# An antibody Fv against a DUF4258 domain protein

The surface we are looking at was made of a helical face and the strands beside it, with basic side chains set among hydrophobic ones. It belonged to a DUF4258 domain-containing protein from Candidatus Gottesmanbacteria.

Here is the target: MMKIRYTKHAALEKLAILEQHNFVVTRRQIREIIFRPDHQEPGKHPFQFIASKQVDERHILRVVYRKDDDIIIVITFYPAEIGRYY

And here is the starting Fv: VH: QVQLQQSGAELVKPGASVKLSCKASGYTSPNNFMQWVKQRPGQGLEWIGEIDVADDETNYNQKFKGKATLTVDTSSSTAYMQLSSLTSEDSAVYYCANHYMTSIYWGQGTTLTVSS VL: DVVMTQTPLSLPVSLGDQASISCRSSQSLLQIDGNILLHWYLQKPGQSPKLLIYKVSIRHSGVPDRFSGSGSGTDFTLKISRVEAEDLGVYFCSQSSIDSSTFGGGTKLEIK

Predicted structure:
Amino acid sequence: MMKIRYTKHAALEKLAILEQHNFVVTRRQIREIIFRPDHQEPGKHPFQFIASKQVDERHILRVVYRKDDDIIIVITFYPAEIGRYY
Amino acid sequence: QVQLQQSGAELVKPGASVKLSCKASGYTSPNNFMQWVKQRPGQGLEWIGEIDVADDETNYNQKFKGKATLTVDTSSSTAYMQLSSLTSEDSAVYYCANHYMTSIYWGQGTTLTVSS
Amino acid sequence: DVVMTQTPLSLPVSLGDQASISCRSSQSLLQIDGNILLHWYLQKPGQSPKLLIYKVSIRHSGVPDRFSGSGSGTDFTLKISRVEAEDLGVYFCSQSSIDSSTFGGGTKLEIK
Repeated sequence: MMKIRYTKHAALEKLAILEQHNFVVTRRQIREIIFRPDHQEPGKHPFQFIASKQVDERHILRVVYRKDDDIIIVITFYPAEIGRYY
Repeated sequence: QVQLQQSGAELVKPGASVKLSCKASGYTSPNNFMQWVKQRPGQGLEWIGEIDVADDETNYNQKFKGKATLTVDTSSSTAYMQLSSLTSEDSAVYYCANHYMTSIYWGQGTTLTVSS
Repeated sequence: DVVMTQTPLSLPVSLGDQASISCRSSQSLLQIDGNILLHWYLQKPGQSPKLLIYKVSIRHSGVPDRFSGSGSGTDFTLKISRVEAEDLGVYFCSQSSIDSSTFGGGTKLEIK
């Protein structure tokens, strides 16, 4: 059973900053992107991954996370234009 | 500004349990962490644990597992810490501290005295 | 577990002096997201701790610019350029990880 944890940056700062720019991201969306991505690729570091999913007409949301035993740690996330990465 | 109001001083007997409260105000997002910290007279600060208010996930200092239980009631914006099987070693001031956005706000502390 | 070691334990000063307080961690505090959650607090007599410095070097709102924080890896420093009477008390550093936090042992800033 995979438990999702957030870095303090992701949980506290990132969510608030994106909301201030009218890009509301919920923890449920993050979870859905991690488990049902449109695209997934390895990240820069061992056990790190980037999951992407389209979230509106023009954007995907990219979630950077690490798998550590039975725990997923959300490191950061950011929107991007469709097609920018895949 | 986040403000934290802690419950009043407690005088209890060894072997009892106590539930301390920390009422929060001044934030508009469920994305915050409530931490609890112990300070004995003339001593430093000792982290007990934290609760992620958004999803009720807890982390405990190993020393306090089985001693402390952290909960939150979001409808009243109040965090709780229950301390069980009290001994004189549990006599201390207990602080709640809230990590919200780029700041950490502290309550005024609750004095717990465990005395026979 | 991360151990935080503060030095000195006591720092006697005259008003107007510079003061420097060291905080060392048993392992690097650089997190996977590039952040270092190393904070500084001041606890004045009879009061709760108050945040001075967030994430190594960011002064909290209302904190005078005579306070500065620096450091990386395992070694961190809080400096006070000109100590004032209101600066007296016990200074603590802390670190936060994904699942725990620890405090340094404290440094008492006091008058000679």

Every structure and outcome you will meet was computed, and none was measured. Binder residues carry HC or LC, for heavy or light chain, and unlabelled residues are the target's. Numbering runs sequentially along each chain. Each mutant was compared with the parent sequence, meaning the best design up to then.

## The helical face and the strands

We began with HC Met101 to Val and LC Tyr54 to Trp. The methionine had rested on Ala16, and the tyrosine had hydrogen-bonded to Glu13. The prediction was a probable improvement, and both swaps were kept. Valine settled against Ile17, tryptophan only grazed Glu13, and HC Ser29 and HC Asn31 reached Ala16. A compact side chain may have let the helix sit closer, though neither swap was tested alone.

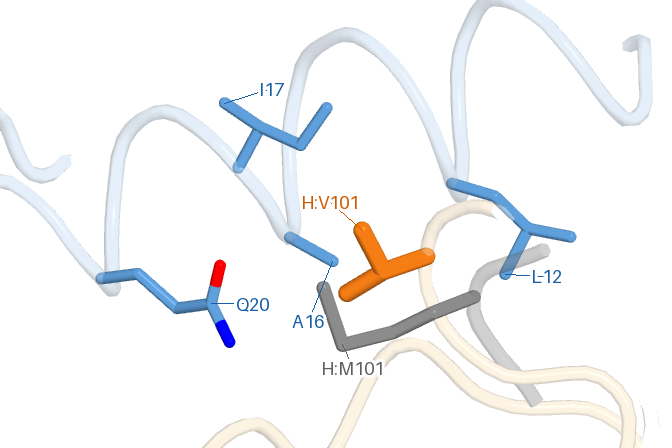
HC Met101 to Val near Ala16 and Ile17, with the old side chain gray, the new one orange and target residues blue. In every panel, a dashed line is a polar contact in that particular model; a bond that most other predictions lack is treated as absent in the text.

Next came HC Glu57 to Asp, at a salt bridge to Lys3, and LC Ser97 to Asn, which had been brushing Lys8. Predicted binding strength seemed higher, so this became the parent sequence. The shorter acid paired with both Lys3 and Arg5, plausibly explaining the gain, while the asparagine stayed marginal.

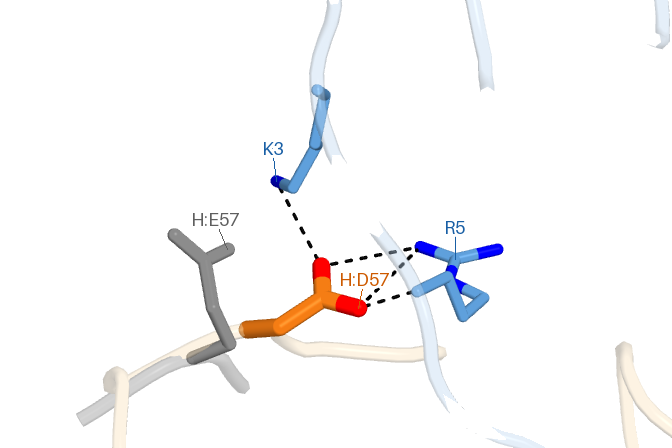
HC Glu57 to Asp beside Lys3 and Arg5.

Another mutant combined LC Lys55 to Arg with LC Ile98 to Leu. The lysine had paired with Glu13, and the isoleucine had lain against Arg5, Thr7 and Ile73. These swaps were expected to weaken binding and were dropped. Arginine kept the salt bridge, and leucine traded packing on Arg5 for a backbone hydrogen bond, so the contacts offered no clear explanation.

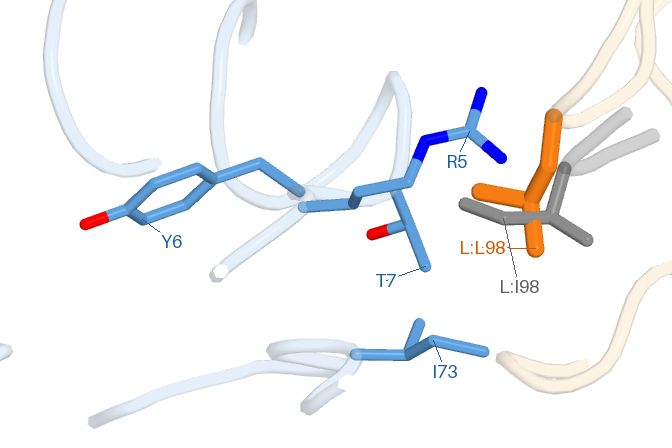
LC Ile98 to Leu among Arg5, Thr7 and Ile73.

HC Thr58 to Trp and HC Tyr100 to Asn replaced residues that had only skimmed the target, at Arg5 and at Leu12, Ala16 and Gln20, respectively. The modelled interaction suffered. Both replacements stayed peripheral, but HC Ser29 and HC Asn31 lost contact with Ala16, suggesting an indirect effect on neighboring loops.

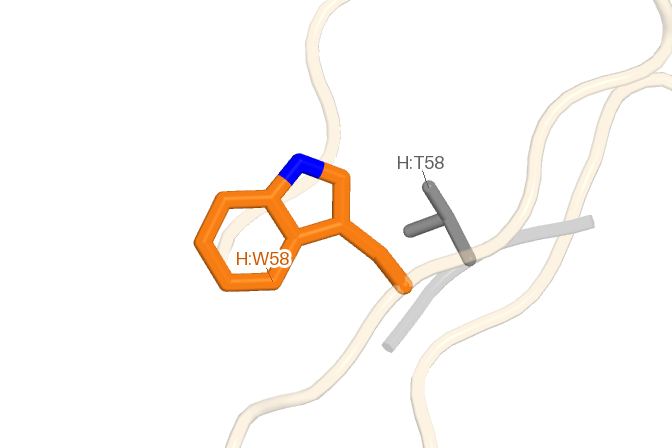
HC Thr58 to Trp, with no target residue close enough to draw.

## Around Arg27 and Lys8

Then we had HC Asp52 to Leu and LC Ile98 to Thr. The aspartate had formed a salt bridge with Arg27, and the isoleucine had covered Arg5, Thr7 and Ile73. The verdict was a probable, large impairment. No reliable pose emerged, perhaps because a charge pair and hydrophobic packing were disturbed together.

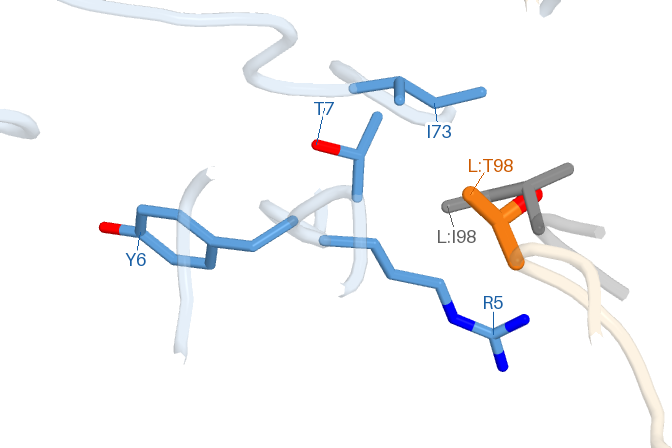
LC Ile98 to Thr near Arg5, Thr7 and Ile73.

HC Asp52 to Tyr changed that same partner of Arg27, alongside LC Ile32 to Ser, which had touched His45 and Ile75. Predicted binding strength seemed far lower. Tyrosine lay against Ala11 and Arg27 and hydrogen-bonded to the Ala11 backbone, while serine retained only Ile75. As with leucine, a neutral side chain apparently could not stand in for the acid.

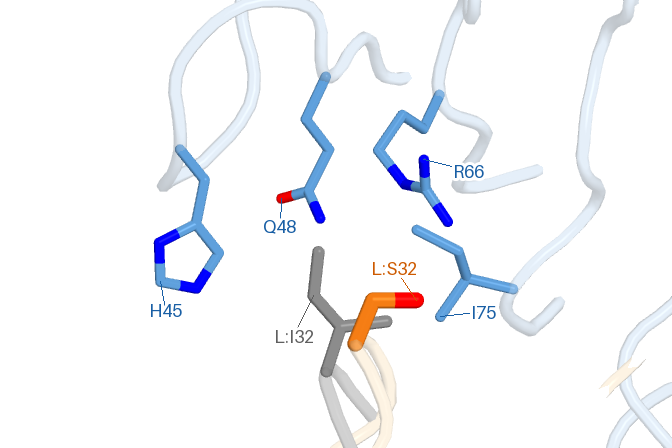
LC Ile32 to Ser near His45 and Ile75.

HC Asp55 to Pro and HC Asp57 to Tyr altered one acid paired with Arg27 and another paired with Lys3 and Arg5. Binding was expected to be much weaker. The complex could not be placed with confidence. Both charges were gone, and proline may also have strained the loop.

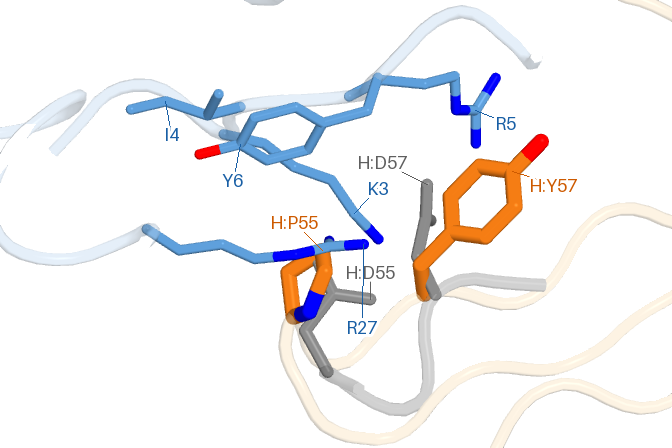
HC Asp55 to Pro and HC Asp57 to Tyr, overlaid on the earlier pose near Lys3, Arg5 and Arg27.

Now consider HC Phe33 to Trp with HC Glu50 to Thr. The ring had packed against Lys8, Ala11 and Leu12, and the glutamate had neutralized Lys8. The predicted interaction suffered badly. Tryptophan exchanged Ala11 for Thr7, and threonine made no lasting contact. Leaving Lys8 without its counter-charge was a likely cost, though the larger ring may have contributed.

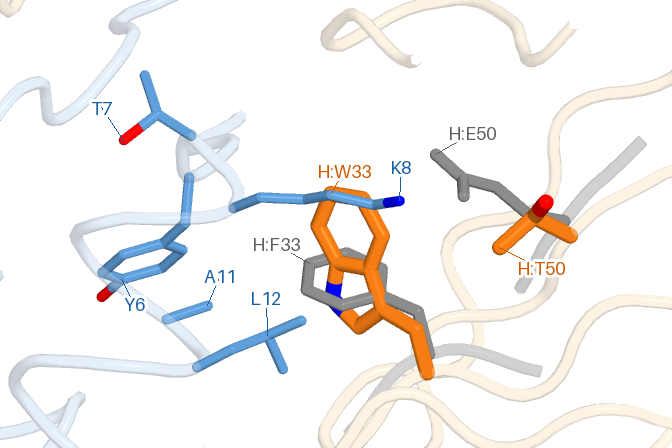
HC Phe33 to Trp and HC Glu50 to Thr around Lys8, Ala11 and Leu12.

HC Asp55 to Tyr revisited a salt bridge to Arg27, together with HC Tyr100 to Phe, at the fringe of Leu12, Ala16 and Gln20. The computed result was a probable, severe impairment. The new tyrosine leaned on Tyr6 and Arg27, phenylalanine drifted out of contact, and HC Ser29 lost Ala16 and Glu19. Again, packing seemed a poor substitute for charge at Arg27.

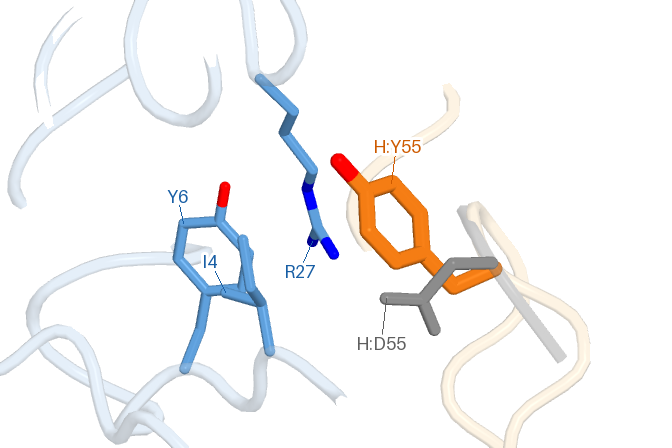
HC Asp55 to Tyr beside Tyr6 and Arg27.

## The rim and the helix

HC Thr102 to Ser came with LC Ile32 to Arg. The threonine had grazed Glu13 and Ile17, and the isoleucine had sat on His45 and Ile75. Modelled binding strength seemed lower. Serine fell out of reach, and arginine kept His45 but approached Arg66, probably repelling it. Like serine earlier, arginine covered only part of the isoleucine's patch.

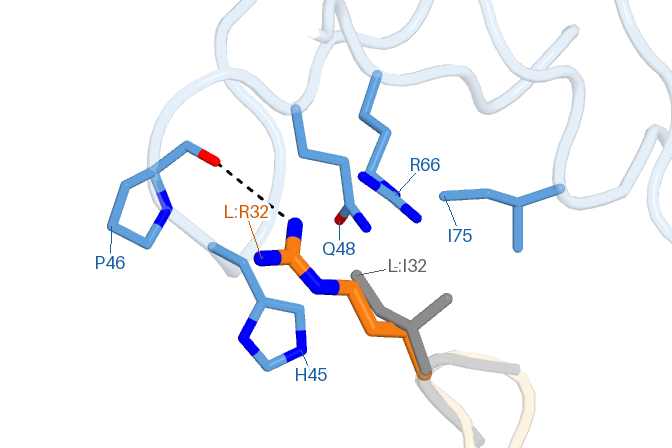
LC Ile32 to Arg near His45, Arg66 and Ile75.

We moved on to HC Asn31 to Tyr and HC His99 to Gln. The asparagine had touched Leu15 and Ala16 and hydrogen-bonded to Arg27, while the histidine had rested on Lys8. Together they were expected to weaken binding greatly. Glutamine added Leu12, but tyrosine gave up Ala16 and the hydrogen bond, and HC Ser29 left the helix. The ring may have been too bulky there.

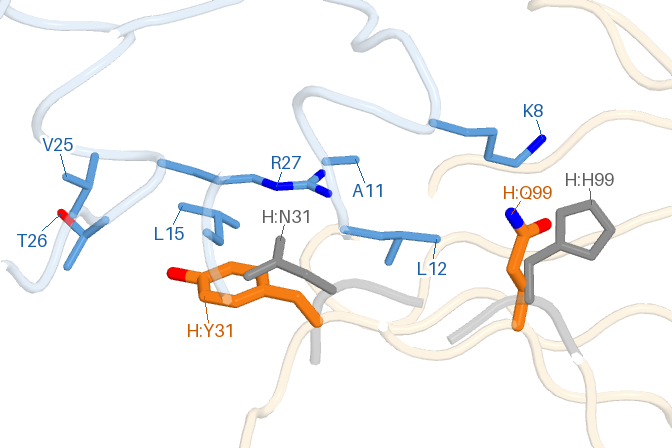
HC Asn31 to Tyr and HC His99 to Gln near Lys8, Leu12, Leu15 and Arg27.

HC Val101 to Met restored the original residue where valine had met Ile17, and was paired with LC Ile98 to Leu, over Arg5, Thr7 and Ile73. The predicted interaction suffered. Methionine spread across Ala16, Ile17 and Gln20, and leucine again made its backbone hydrogen bond. The wider contact did not pay, perhaps because a flexible chain is costly to immobilize.

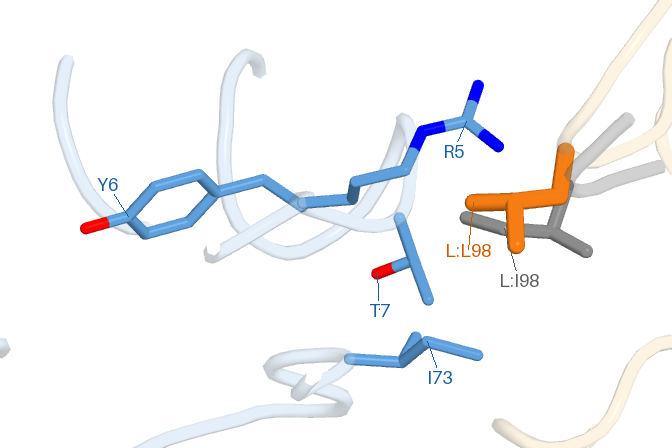
LC Ile98 to Leu beside Arg5, Thr7 and Ile73.

## The arginines and the hydrophobic patches

HC Ala54 to Arg and LC Asp99 to Pro changed a small residue tucked against Arg27 and an acid that had paired with Arg5 in the parent sequence. The forecast was a probable, large impairment. No trustworthy pose was found. Like charges at Arg27, the missing salt bridge or a stiffened loop could each have been responsible.

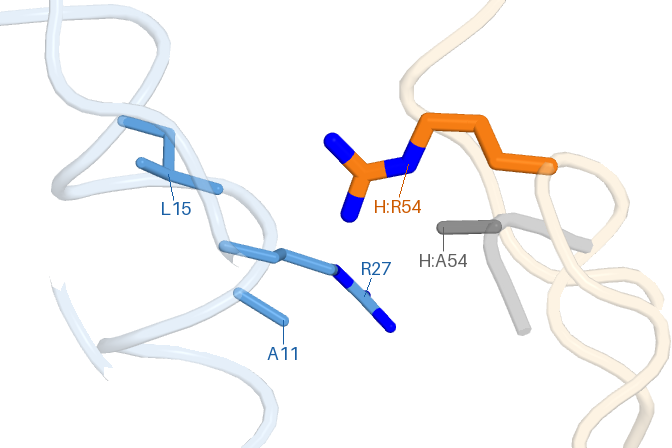
HC Ala54 to Arg near Leu15 and Arg27.

With HC Phe33 to Lys and HC Val101 to Gly, the contacts at stake were Lys8, Ala11 and Leu12 for the ring, and Ile17 for the valine. Predicted binding strength seemed far lower. Lysine kept Lys8 and Leu12 but brought positive charge beside the former, and glycine hardly reached the helix. Both sites probably missed their hydrophobic cover.

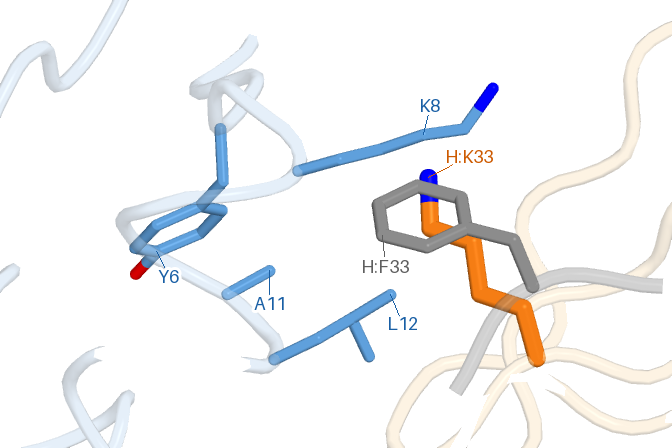
HC Phe33 to Lys near Lys8, Ala11 and Leu12.

HC Pro30 to Thr, where proline had just brushed Glu19, accompanied LC Ile98 to Leu, again over Arg5, Thr7 and Ile73. These swaps were expected to tighten binding, and both entered the parent sequence. Threonine made no stable contact, and leucine repeated its backbone hydrogen bond to Arg5. Leucine had also appeared in two weaker mutants, so its partner swap seemed to matter. Removing proline may have relaxed the loop, but the contacts did not settle this.

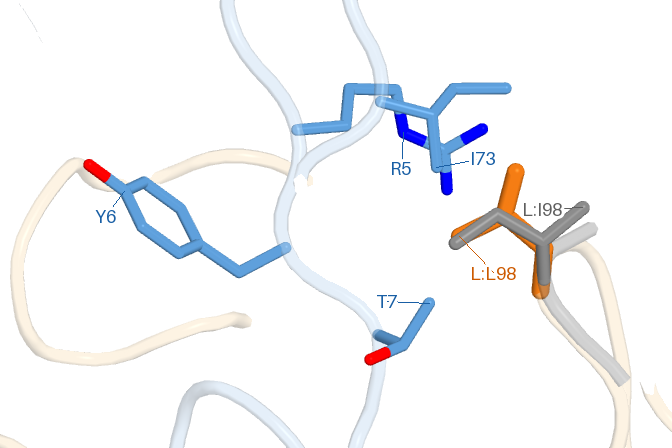
LC Ile98 to Leu against Arg5, Thr7 and Ile73.

HC Val101 to Phe, at Ile17, came with LC Leu98 to Gln, which had held Arg5, Thr7 and Ile73. The modelled interaction suffered greatly. Phenylalanine covered Ala16, Ile17 and Gln20, but glutamine only skimmed the strands, and HC Asn59 and LC Asp99 both let go of Arg5. As with threonine, a polar residue seemed ill suited to this patch.

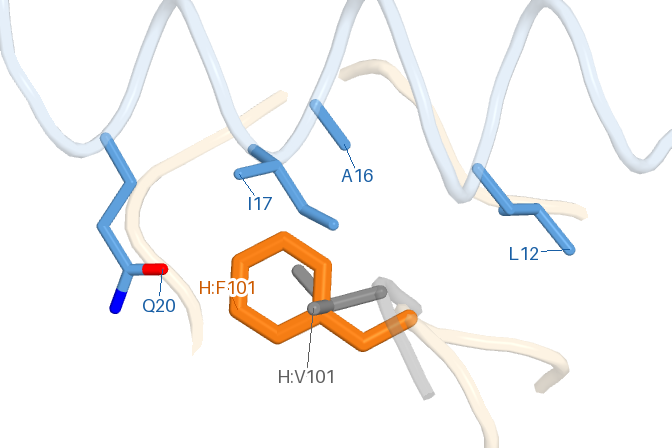
HC Val101 to Phe near Ala16, Ile17 and Gln20.

## What this surface asked for

The best design carried HC Thr30, HC Asp57, HC Val101, LC Trp54, LC Asn97 and LC Leu98. It was predicted to bind far better than the start, with moderate confidence in its interface.

Its sequence was: VH: QVQLQQSGAELVKPGASVKLSCKASGYTSTNNFMQWVKQRPGQGLEWIGEIDVADDDTNYNQKFKGKATLTVDTSSSTAYMQLSSLTSEDSAVYYCANHYVTSIYWGQGTTLTVSS VL: DVVMTQTPLSLPVSLGDQASISCRSSQSLLQIDGNILLHWYLQKPGQSPKLLIWKVSIRHSGVPDRFSGSGSGTDFTLKISRVEAEDLGVYFCSQSNLDSSTFGGGTKLEIK

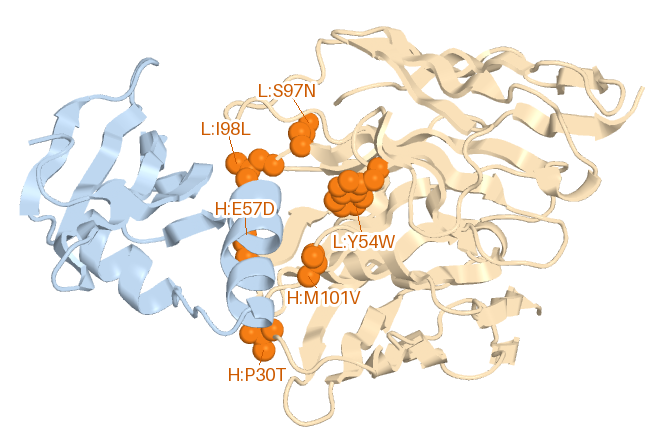
The final complex, with the target pale blue, the binder pale orange and side chains that differ from the start as orange spheres.

Swaps always came in pairs, so single positions remain inferences. The predictions favored acids facing the target's basic residues: HC Glu50 at Lys8, HC Asp52 and HC Asp55 at Arg27, HC Asp57 at Lys3 and Arg5, and LC Asp99 at Arg5. LC Lys55 supplied the opposite charge at Glu13.

Between those pairs, they favored well-fitted hydrophobic side chains: HC Phe33 over Ala11 and Leu12, compact HC Val101 at Ile17, LC Ile32 at Ile75, and leucine or isoleucine at LC 98 by Ile73. Small residues were retained at HC Asn31 and HC Ala54.

They disfavored neutralizing the acids, bringing positive charge near Lys8, Arg27 or Arg66, making LC 98 polar, and adding bulk merely to touch more of the helix.